Antibody edits against a Coat F domain-containing protein

The target is a Coat F domain-containing protein from Bacillaceae: MTYHQLGAHEVLELHEVLCHSINVLNLFHLYEPHIRDQELKRIIKHQTQFMTNEYNQLVNITNVHSEIVEHNEQKDSTLDFEPRYGLDQPIQSYPKPFLRQLTDSDIASGMLNLHKTLAEKKLTSSLECADLSLREGLLQGVKNCADQAYEIFQYMNVRGYYQVPKLANQDDVLNQYQEAPDPNLFHNGLQS

The starting Fv, with heavy (HC) and light (LC) chains each numbered sequentially: VH: EVQLVESGGGLVQPGGSLRLSCAASGFDIGYFQIHWVRQAPGKGLEWVASIMPYFKREYYADSVKGRFTISADTSKNTAYLQMNSLRAEDTAVYYCARNGQGDDNYALEYWGQGTLVTVSS VL: DIQMTQSPSSLSASVGDRVTITCRASQSDDIYVAWYQQKPGKAPKLLIYSTSLRPSGVPSRFSGSRSGTDFTLTISSLQPEDFATYYCQQDDFYTYTFGQGTKVEIK

Computed backbone of the complex, before any changes:
């Protein structure tokens, strides 16, 4: 097999992304039989298919015989809702020793975190790329992971599995920041 | 306290239309599965339709597909069942129900009092 | 579609008896069953969800179990207030299927 020339750091970063992608796919396959909620089953099935296609494209992006770079965008399949804020009898969470004890909440949390960590790895690796096609493929992969993570968050949030706490004094935090001063006002004040 | 109150039942001729309402209190219906379940006089329970409003998913029993439409207005915290092309076999008490809260609780834990729909000439 | 076949259609029992009601599913894997109690003129009340779990406030004399495709509701010691019709229901999805019901009469 003949491959497109890449730098040493590009090959090693691609290797780590591919290894991580395999681990994510294997864990999704392990999760799927234990899902009860048909909505979460629908989500994991289409995400697994998408990630498999994405993985295959990344495997082929360095092949000398491959001239087409495809970017597989994960479009939100459009849960149009306002996020639920605040705590309302949150589910008690704890580690479980057996796979069949995992609930839909546990599995969704695992899927969410796998997308988050894969996004971080793809972003880091994209910043090390000299090859434009590899760089763009990894950056599109970051966006795809972010979109898939958000789909899982929406599911979890609606079910009450991921509740977003509120700050008592949000304005106190945000009011620490202001717009940058106008440089001309600084110059004018110093002349006076 | 979780409460569900059905309304809109009554007498209607075959082929007619009727809209049922399920007014909810004590929770936001957008975050829950809301169901309609009916019971013909002297008969068992029959699931009719369900909605999860924020998922925008609607499901129907085969016996009502194309004739009934489930919907929700989260600003009024109310679910609806629009019943068209009504038949004598649609005569029943119609219950509104909600799933339980907590991990993996998809059963119908909260029920309204029901509203009677009678379809006869 | 999963079909739920419930038996018996009716039974009579005395206070203190152990009563069992069976619901058979048309397929054997990855289904869960809820059980409901309904008294005349009232809405159903959830007794068991996820095959064997009791919601808060349901007496411990009610229990649910599974053997293959057979799901069982057991009342360990029948009380006078347990006169009712009982329904099983497949509870895994947004689409739901009820059994035909079992009427329990107390002598």
């Amino acid at each position: 097999m003949t491959y497109h020339q890449l730098g040493a750091h590009e090959v090693l970063e691609l290797h780590e992304v591919l290894c991580h992608s395999i681990n994510v796919l294997n864990l999704f396959h392990l999760y799927e039989p234990h899902i009860r909620d048909q909505e979460l089953k629908r989500i994991i099935k289409h995400q697994t298919q998408f990630m498999t296609n994405e993985y295959n494209q990344l495997v082929n992006i360095t092949n000398v015989h491959s001239e087409i770079v495809e970017h597989n965008e994960q479009k939100d399949s459009t849960l149009d809702f306002e996020p639920r804020y605040g705590l309302d009898q949150p589910i008690q969470s704890y580690p479980k020793p057996f796979l069949r004890q995992l609930t839909d909440s546990d599995i969704a949390s695992g899927m969410l975190n796998l997308h988050k960590t894969l996004a971080e790895k793809k972003l880091t690796s994209s910043l090390e790329c000299a090859d434009l096609s590899l760089r763009e493929g990894l950056l599109q992969g970051v966006k795809n992971c972010a979109d898939q993570a958000y789909e899982i968050f929406q599911y979890m949030n609606v079910r009450g599995y991921y509740q977003v706490p509120k700050l008592a004094n949000q304005d106190d935090v945000l009011n620490q920041y202001q717009e940058a001063p106008d440089p001309n006002l600084f110059h004018n004040g110093l002349q006076s | 306290e979780v409460q569900l109150v059905e309304s809109g039942g009554g007498l209607v001729q075959p082929g007619g239309s009727l809209r049922l309402s399920c007014a909810a209190s004590g929770f936001d219906i957008g975050y829950f599965q809301i169901h309609w379940v009916r019971q013909a006089p002297g008969k068992g329970l029959e699931w009719v339709a369900s909605i999860m409003p924020y998922f925008k998913r609607e499901y129907y029993a085969d016996s009502v597909k194309g004739r009934f439409t489930i919907s929700a207005d989260t600003s009024k915290n109310t679910a609806y069942l629009q019943m068209n092309s009504l038949r004598a076999e649609d005569t029943a008490v119609y219950y509104c129900a909600r799933n339980g809260q907590g991990d993996d609780n998809y059963a119908l834990e909260y029920w309204g009092q029901g509203t009677l729909v009678t379809v006869s000439s | 579609d999963i079909q739920m076949t419930q038996s018996p259609s009716s039974l009579s029992a005395s206070v203190g008896d152990r009563v069992t009601i069976t619901c058979r599913a048309s397929q054997s894997d990855d289904i869960y069953v809820a059980w409901y109690q309904q008294k005349p003129g009232k809405a159903p009340k959830l007794l068991i969800y996820s095959t064997s779990l009791r919601p808060s406030g349901v007496p411990s004399r009610f229990s649910g179990s599974r053997s293959g495709t057979d799901f069982t509701l057991t009342i360990s010691s029948l009380q006078p207030e347990d006169f009712a019709t009982y329904y099983c229901q497949q509870d895994d999805f947004y689409t739901y299927t009820f059994g035909q019901g079992t009427k329990v009469e107390i002598k």

Binding was never measured; every structure and outcome here is a computed prediction.

1. Is the variant with glutamate in place of HC Asp104, leucine in place of HC Tyr106, asparagine in place of LC Asp91 and methionine in place of LC Tyr94 predicted to bind more strongly than the starting baseline? Result: No, it appears to bind more weakly. In the baseline, the first three of these CDR3 residues contact target Arg36, and LC Tyr94 hydrogen-bonds to target Arg159. The variant has no reliable pose, and no single edit can be blamed.

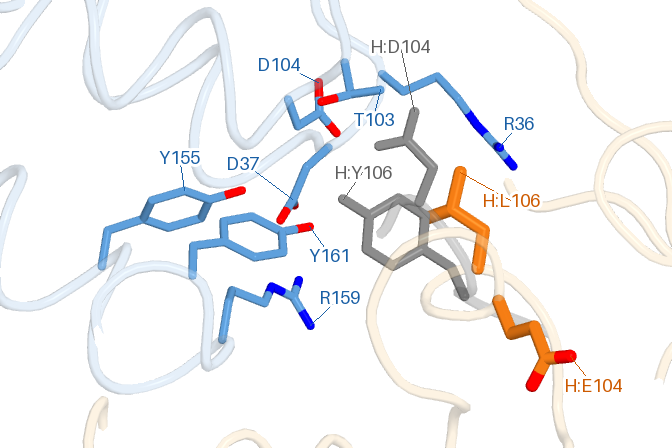
HC Leu106 and Glu104 overlaid on the baseline pose near target Arg36, Asp104 and Tyr161, with old side chains gray, new ones orange and target residues blue. Dashes in these pictures mark polar contacts in a single prediction; some don't hold up in repeat predictions, and the text doesn't count them.

2. Compared with the baseline, does tryptophan in place of HC Tyr31 improve predicted binding? Result: No, it declines sharply. This CDR-H1 tyrosine rests against target Arg84 and Val158. Tryptophan cannot be placed with confidence; its larger ring may not fit.

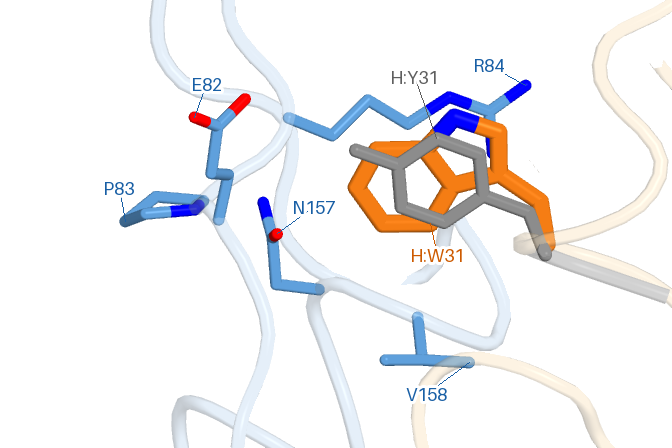
HC Trp31 overlaid on the baseline pose near target Arg84 and Val158.

3. Is predicted affinity gained or lost with leucine in place of HC Met52, arginine in place of HC Lys56, tyrosine in place of HC Gln101 and glutamate in place of HC Tyr106? Result: Much is lost. In baseline CDR-H2, Met52 meets target Arg159 and Lys56 grazes target Asp80. In CDR-H3, Gln101 hydrogen-bonds to the target's Asp88 backbone, and Tyr106 to its Asp104 and Tyr161. No dependable pose emerges. Glutamate near target Asp104 could be repelled, but that edit is not isolated.

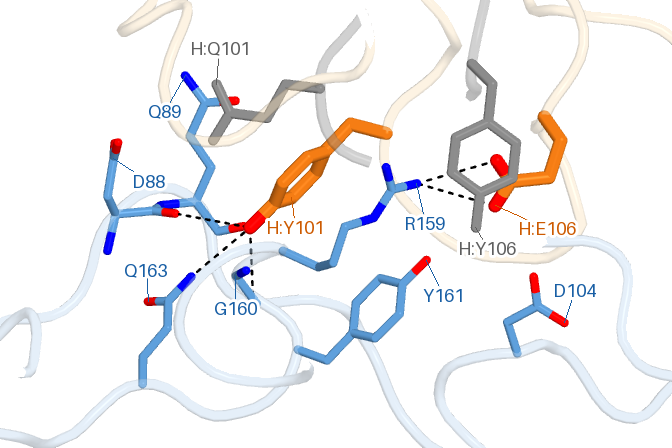
HC Glu106 and Tyr101 with target Asp88, Asp104 and Tyr161.

4. What is the predicted binding outcome of asparagine in place of LC Asp91 alone? Result: A large reduction. This CDR-L3 aspartate forms a salt bridge with target Arg36. Asparagine is similar in shape but neutral, and the pose becomes uncertain, suggesting that the charge matters.

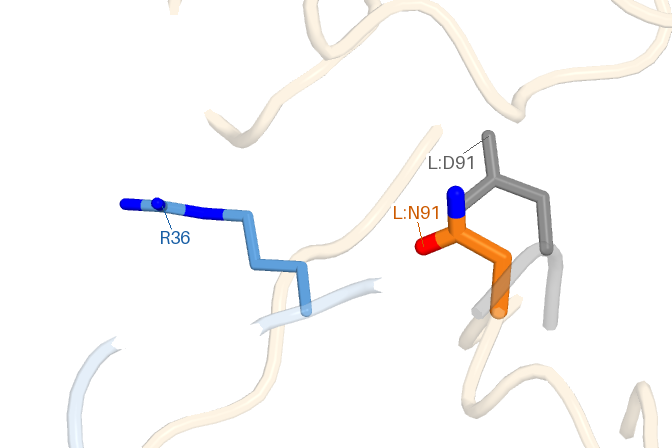
LC Asn91 with target Arg36.

5. Is the variant with aspartate in place of LC Tyr94 predicted to bind more strongly? Result: Yes, it appears to, and it becomes the baseline. The hydrogen bond to target Arg159 gives way to a faint touch on target Gln38, while HC Asp104 no longer sits close to the like-charged target Asp104. Reduced repulsion may help, though the edited residue's own contacts do not explain the gain.

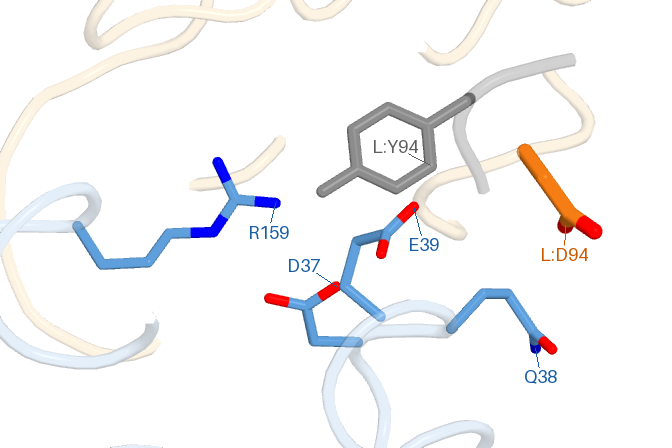
LC Asp94 with target Gln38 and Arg159.

6. Does arginine in place of LC Phe93 improve modelled binding? Result: No, it declines. The CDR-L3 ring lies against target Asp37, whereas arginine only brushes target Gln38, with no salt bridge. HC Arg57 also loses its packing on target Arg42. A long, positive side chain seems poorly suited here.

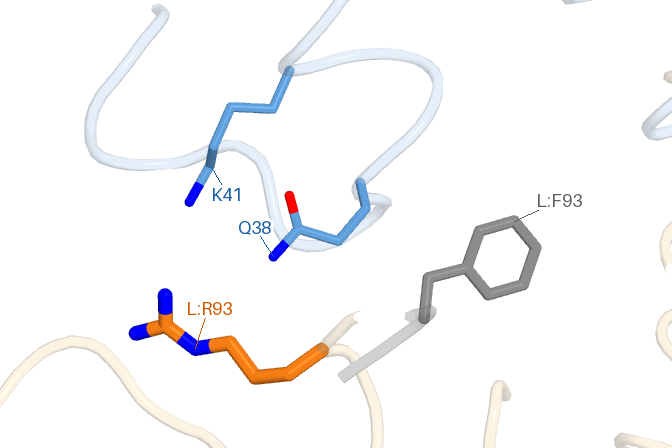
LC Arg93 near target Gln38 and Lys41, with the baseline overlaid on the variant's pose.

7. Does histidine in place of LC Asp94 gain or lose predicted affinity? Result: It loses a great deal, and no trustworthy pose remains. Aspartate's slight contact with target Gln38 cannot explain so large a drop. Its negative charge may suit a surface rich in arginine.

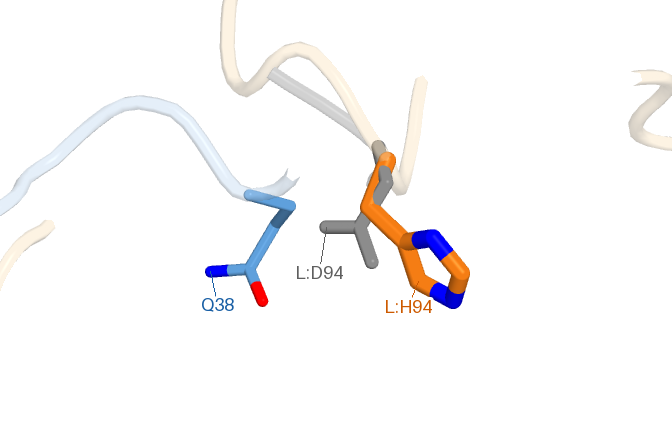
LC His94 with target Gln38.

8. What is the predicted outcome of histidine in place of HC Tyr54, tyrosine in place of HC Phe55, lysine in place of HC Tyr106 and proline in place of LC Asp94? Result: A large reduction. Tyr54 and Asp94 touch the target only lightly, but Phe55 in CDR-H2 nestles against target Glu39, Leu79, Tyr155, Val158 and Arg159, and Tyr106 makes two hydrogen bonds. Disturbing either of those rings could be costly, but the pose is unresolved and the edits cannot be separated.

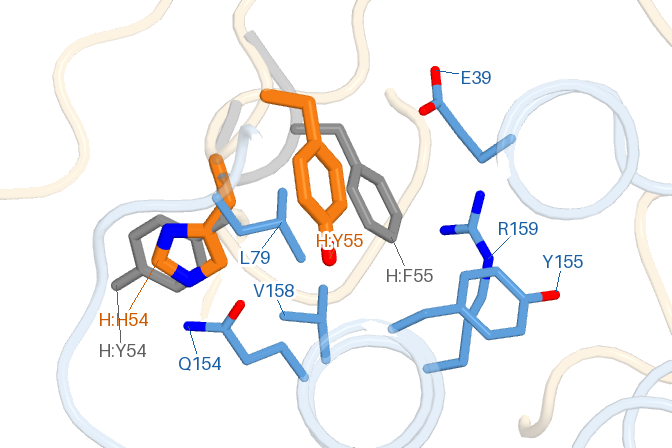
HC Tyr55 and His54 overlaid on the baseline pose near target Leu79, Tyr155 and Val158.

9. Is the variant with valine in place of HC Tyr54 predicted to bind more strongly? Result: No, it appears comparable, and the baseline stays. The CDR-H2 tyrosine skims target Leu79 and Val158. Valine packs against Val158, while HC Phe55 loses target Arg159, so the changes may cancel.

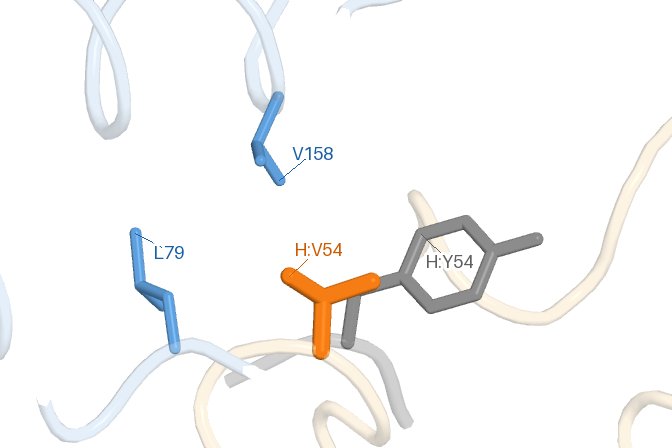
HC Val54 with target Leu79 and Val158.

10. Does glycine in place of HC Asp104 improve predicted binding? Result: No, it declines. The backbone hydrogen bond to target Arg36 survives, but the salt bridge to it and the packing on target Thr103 disappear. HC Phe55 also loses three contacts while gaining target Gln154. The acidic side chain probably helps seat the binder.

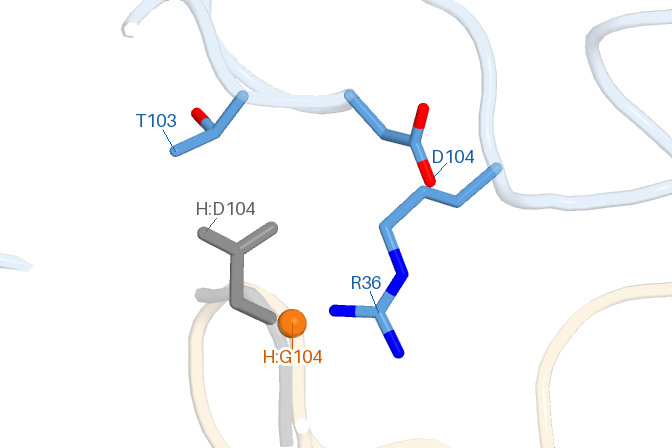
HC Gly104 with target Arg36, Thr103 and Asp104.

11. Does asparagine in place of LC Phe93 gain or lose predicted affinity? Result: Neither; affinity is about conserved, and the baseline stays. Asparagine gives up the packing on target Asp37 and finds no lasting partner, while HC Tyr106 regains target Arg159. The ring at LC 93 appears dispensable.

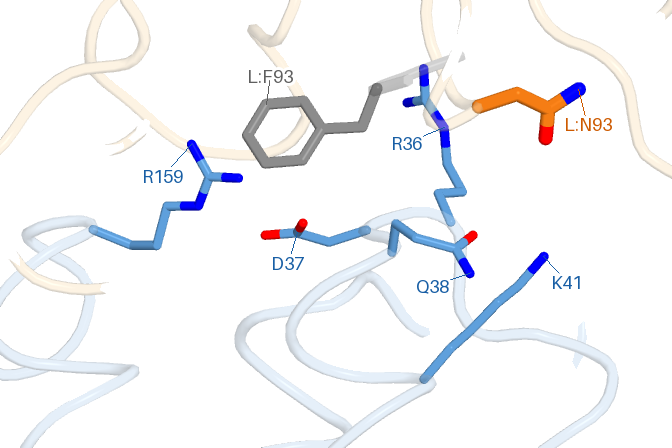
LC Asn93 with target Asp37, Gln38 and Arg159.

12. What is the predicted outcome of tyrosine in place of LC Ser50? Result: A reduction. This CDR-L2 serine hydrogen-bonds to target Arg36; tyrosine packs against it instead. The binder shifts, and contacts with target Arg42, Arg84 and Asp88 are lost. The ring is probably too bulky.

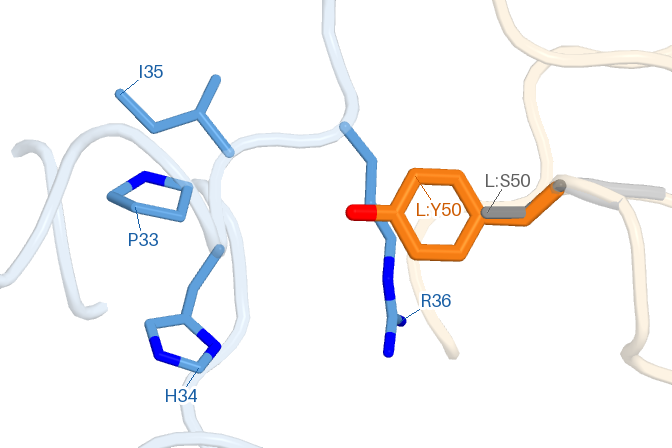
LC Tyr50 near target Arg36, with the baseline overlaid on the variant's pose.

13. Is the variant with leucine in place of HC Tyr54 predicted to bind more strongly? Result: No, it appears weaker. Like valine, leucine packs against target Val158, but HC Phe55 now loses target Leu79 as well as Arg159. That extra disturbance to its neighbor may explain the difference.

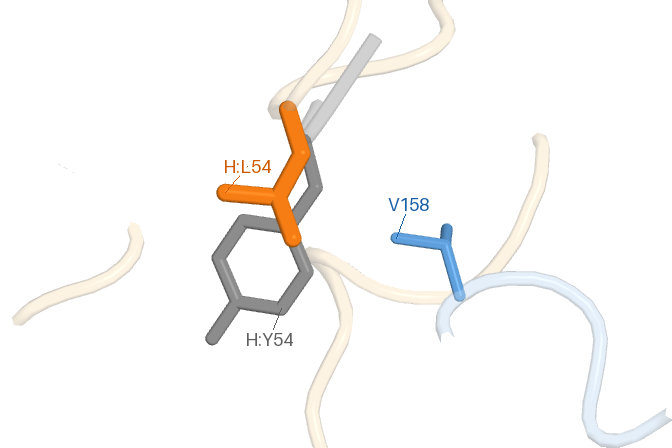
HC Leu54 with target Val158.

14. Does threonine in place of LC Phe93 improve predicted binding? Result: Yes, and it joins LC Asp94 in the baseline. Threonine keeps the packing on target Asp37 and adds a hydrogen bond to the target's Gln38 backbone, a pairing that neither arginine nor asparagine achieves. Its short, branched shape and hydroxyl probably allow both. HC Met52 and Tyr106 also gain target Arg159, although HC Asp104 loses its salt bridge.

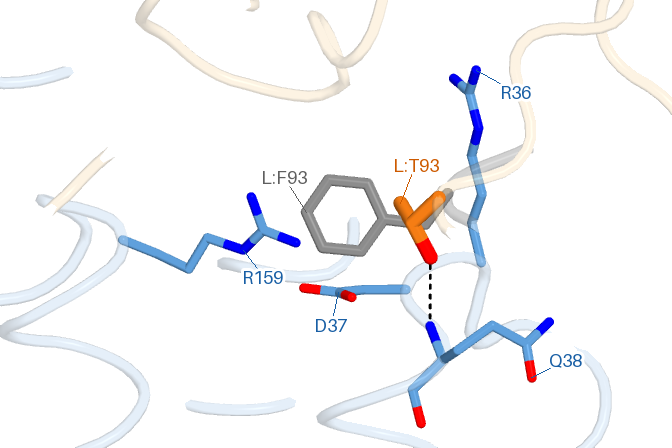
LC Thr93 with target Asp37 and Gln38.

15. Is predicted affinity gained or lost with histidine in place of HC Tyr31, arginine in place of HC Gln101, glutamate in place of HC Asp104 and threonine in place of LC Ser50? Result: It is gained, and all four edits enter the baseline. His31 keeps tyrosine's packing and hydrogen-bonds to the backbone of target Asn157 and Val158. Arg101 trades a backbone hydrogen bond for a salt bridge with target Asp88. The longer Glu104 restores the salt bridge to target Arg36 and adds backbone hydrogen bonds with target Asp104 and Tyr161. Thr50 retains serine's bond to Arg36. The two salt bridges plausibly help, but no edit can be credited alone.

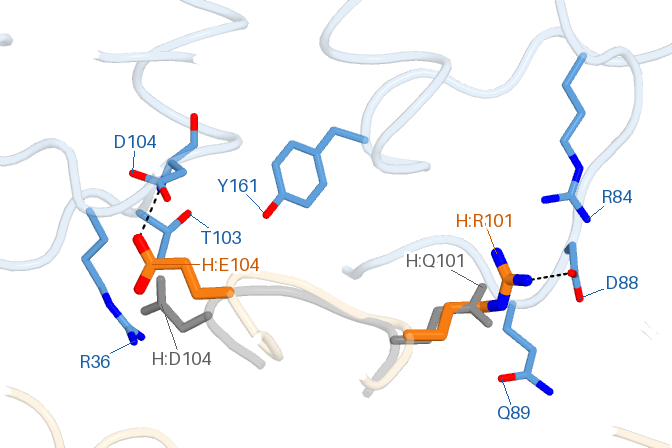
HC Glu104 and Arg101 with target Arg36, Asp88 and Tyr161.

16. What is the predicted outcome of tyrosine in place of HC His31? Result: No meaningful shift, so histidine stays. Both rings pack against target Arg84 and Val158. Tyrosine adds target Phe81 and hydrogen-bonds to the backbone of target Glu82 and Arg84 instead. Histidine therefore seems unnecessary for the previous gain.

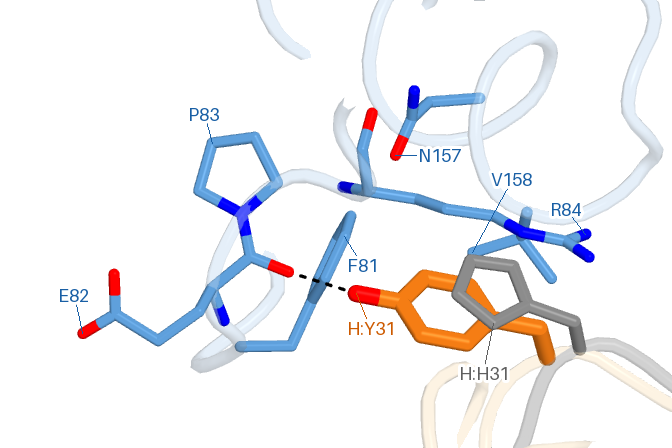
HC Tyr31 with target Phe81, Glu82, Arg84 and Val158.

The best design comes from round 15 and carries HC His31, Arg101 and Glu104 with LC Thr50, Thr93 and Asp94. It is predicted to bind far better than the start, with moderate confidence in its interface.

Its sequence is: VH: EVQLVESGGGLVQPGGSLRLSCAASGFDIGHFQIHWVRQAPGKGLEWVASIMPYFKREYYADSVKGRFTISADTSKNTAYLQMNSLRAEDTAVYYCARNGRGDENYALEYWGQGTLVTVSS VL: DIQMTQSPSSLSASVGDRVTITCRASQSDDIYVAWYQQKPGKAPKLLIYTTSLRPSGVPSRFSGSRSGTDFTLTISSLQPEDFATYYCQQDDTDTYTFGQGTKVEIK

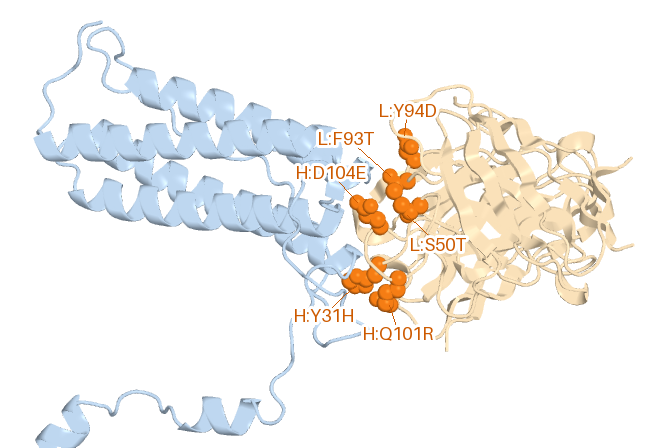
The final complex, with the target pale blue, the binder pale orange and side chains that differ from the start as orange spheres.

The predictions favor surrounding target Arg36 with acids at LC 91 and HC 104, a small hydroxyl residue at LC 50, and tyrosines at LC 32 and HC 106. Near target Asp37 and Gln38, they favor threonine at LC 93 and aspartate at LC 94. Around target Val158, histidine or tyrosine suits HC 31, and tyrosine or valine suits HC 54. HC Phe55 packs widely, and HC Arg57 and Arg101 pair with target Glu39 and Asp88, though these three, like LC Tyr32 and HC Tyr106, are never edited alone.

The predictions disfavor removing the acid at LC 91 or HC 104, large rings such as tryptophan at HC 31 or tyrosine at LC 50, arginine at LC 93, histidine at LC 94 and leucine at HC 54. Every variant replacing HC Tyr106 also fares worse, although always with other edits present.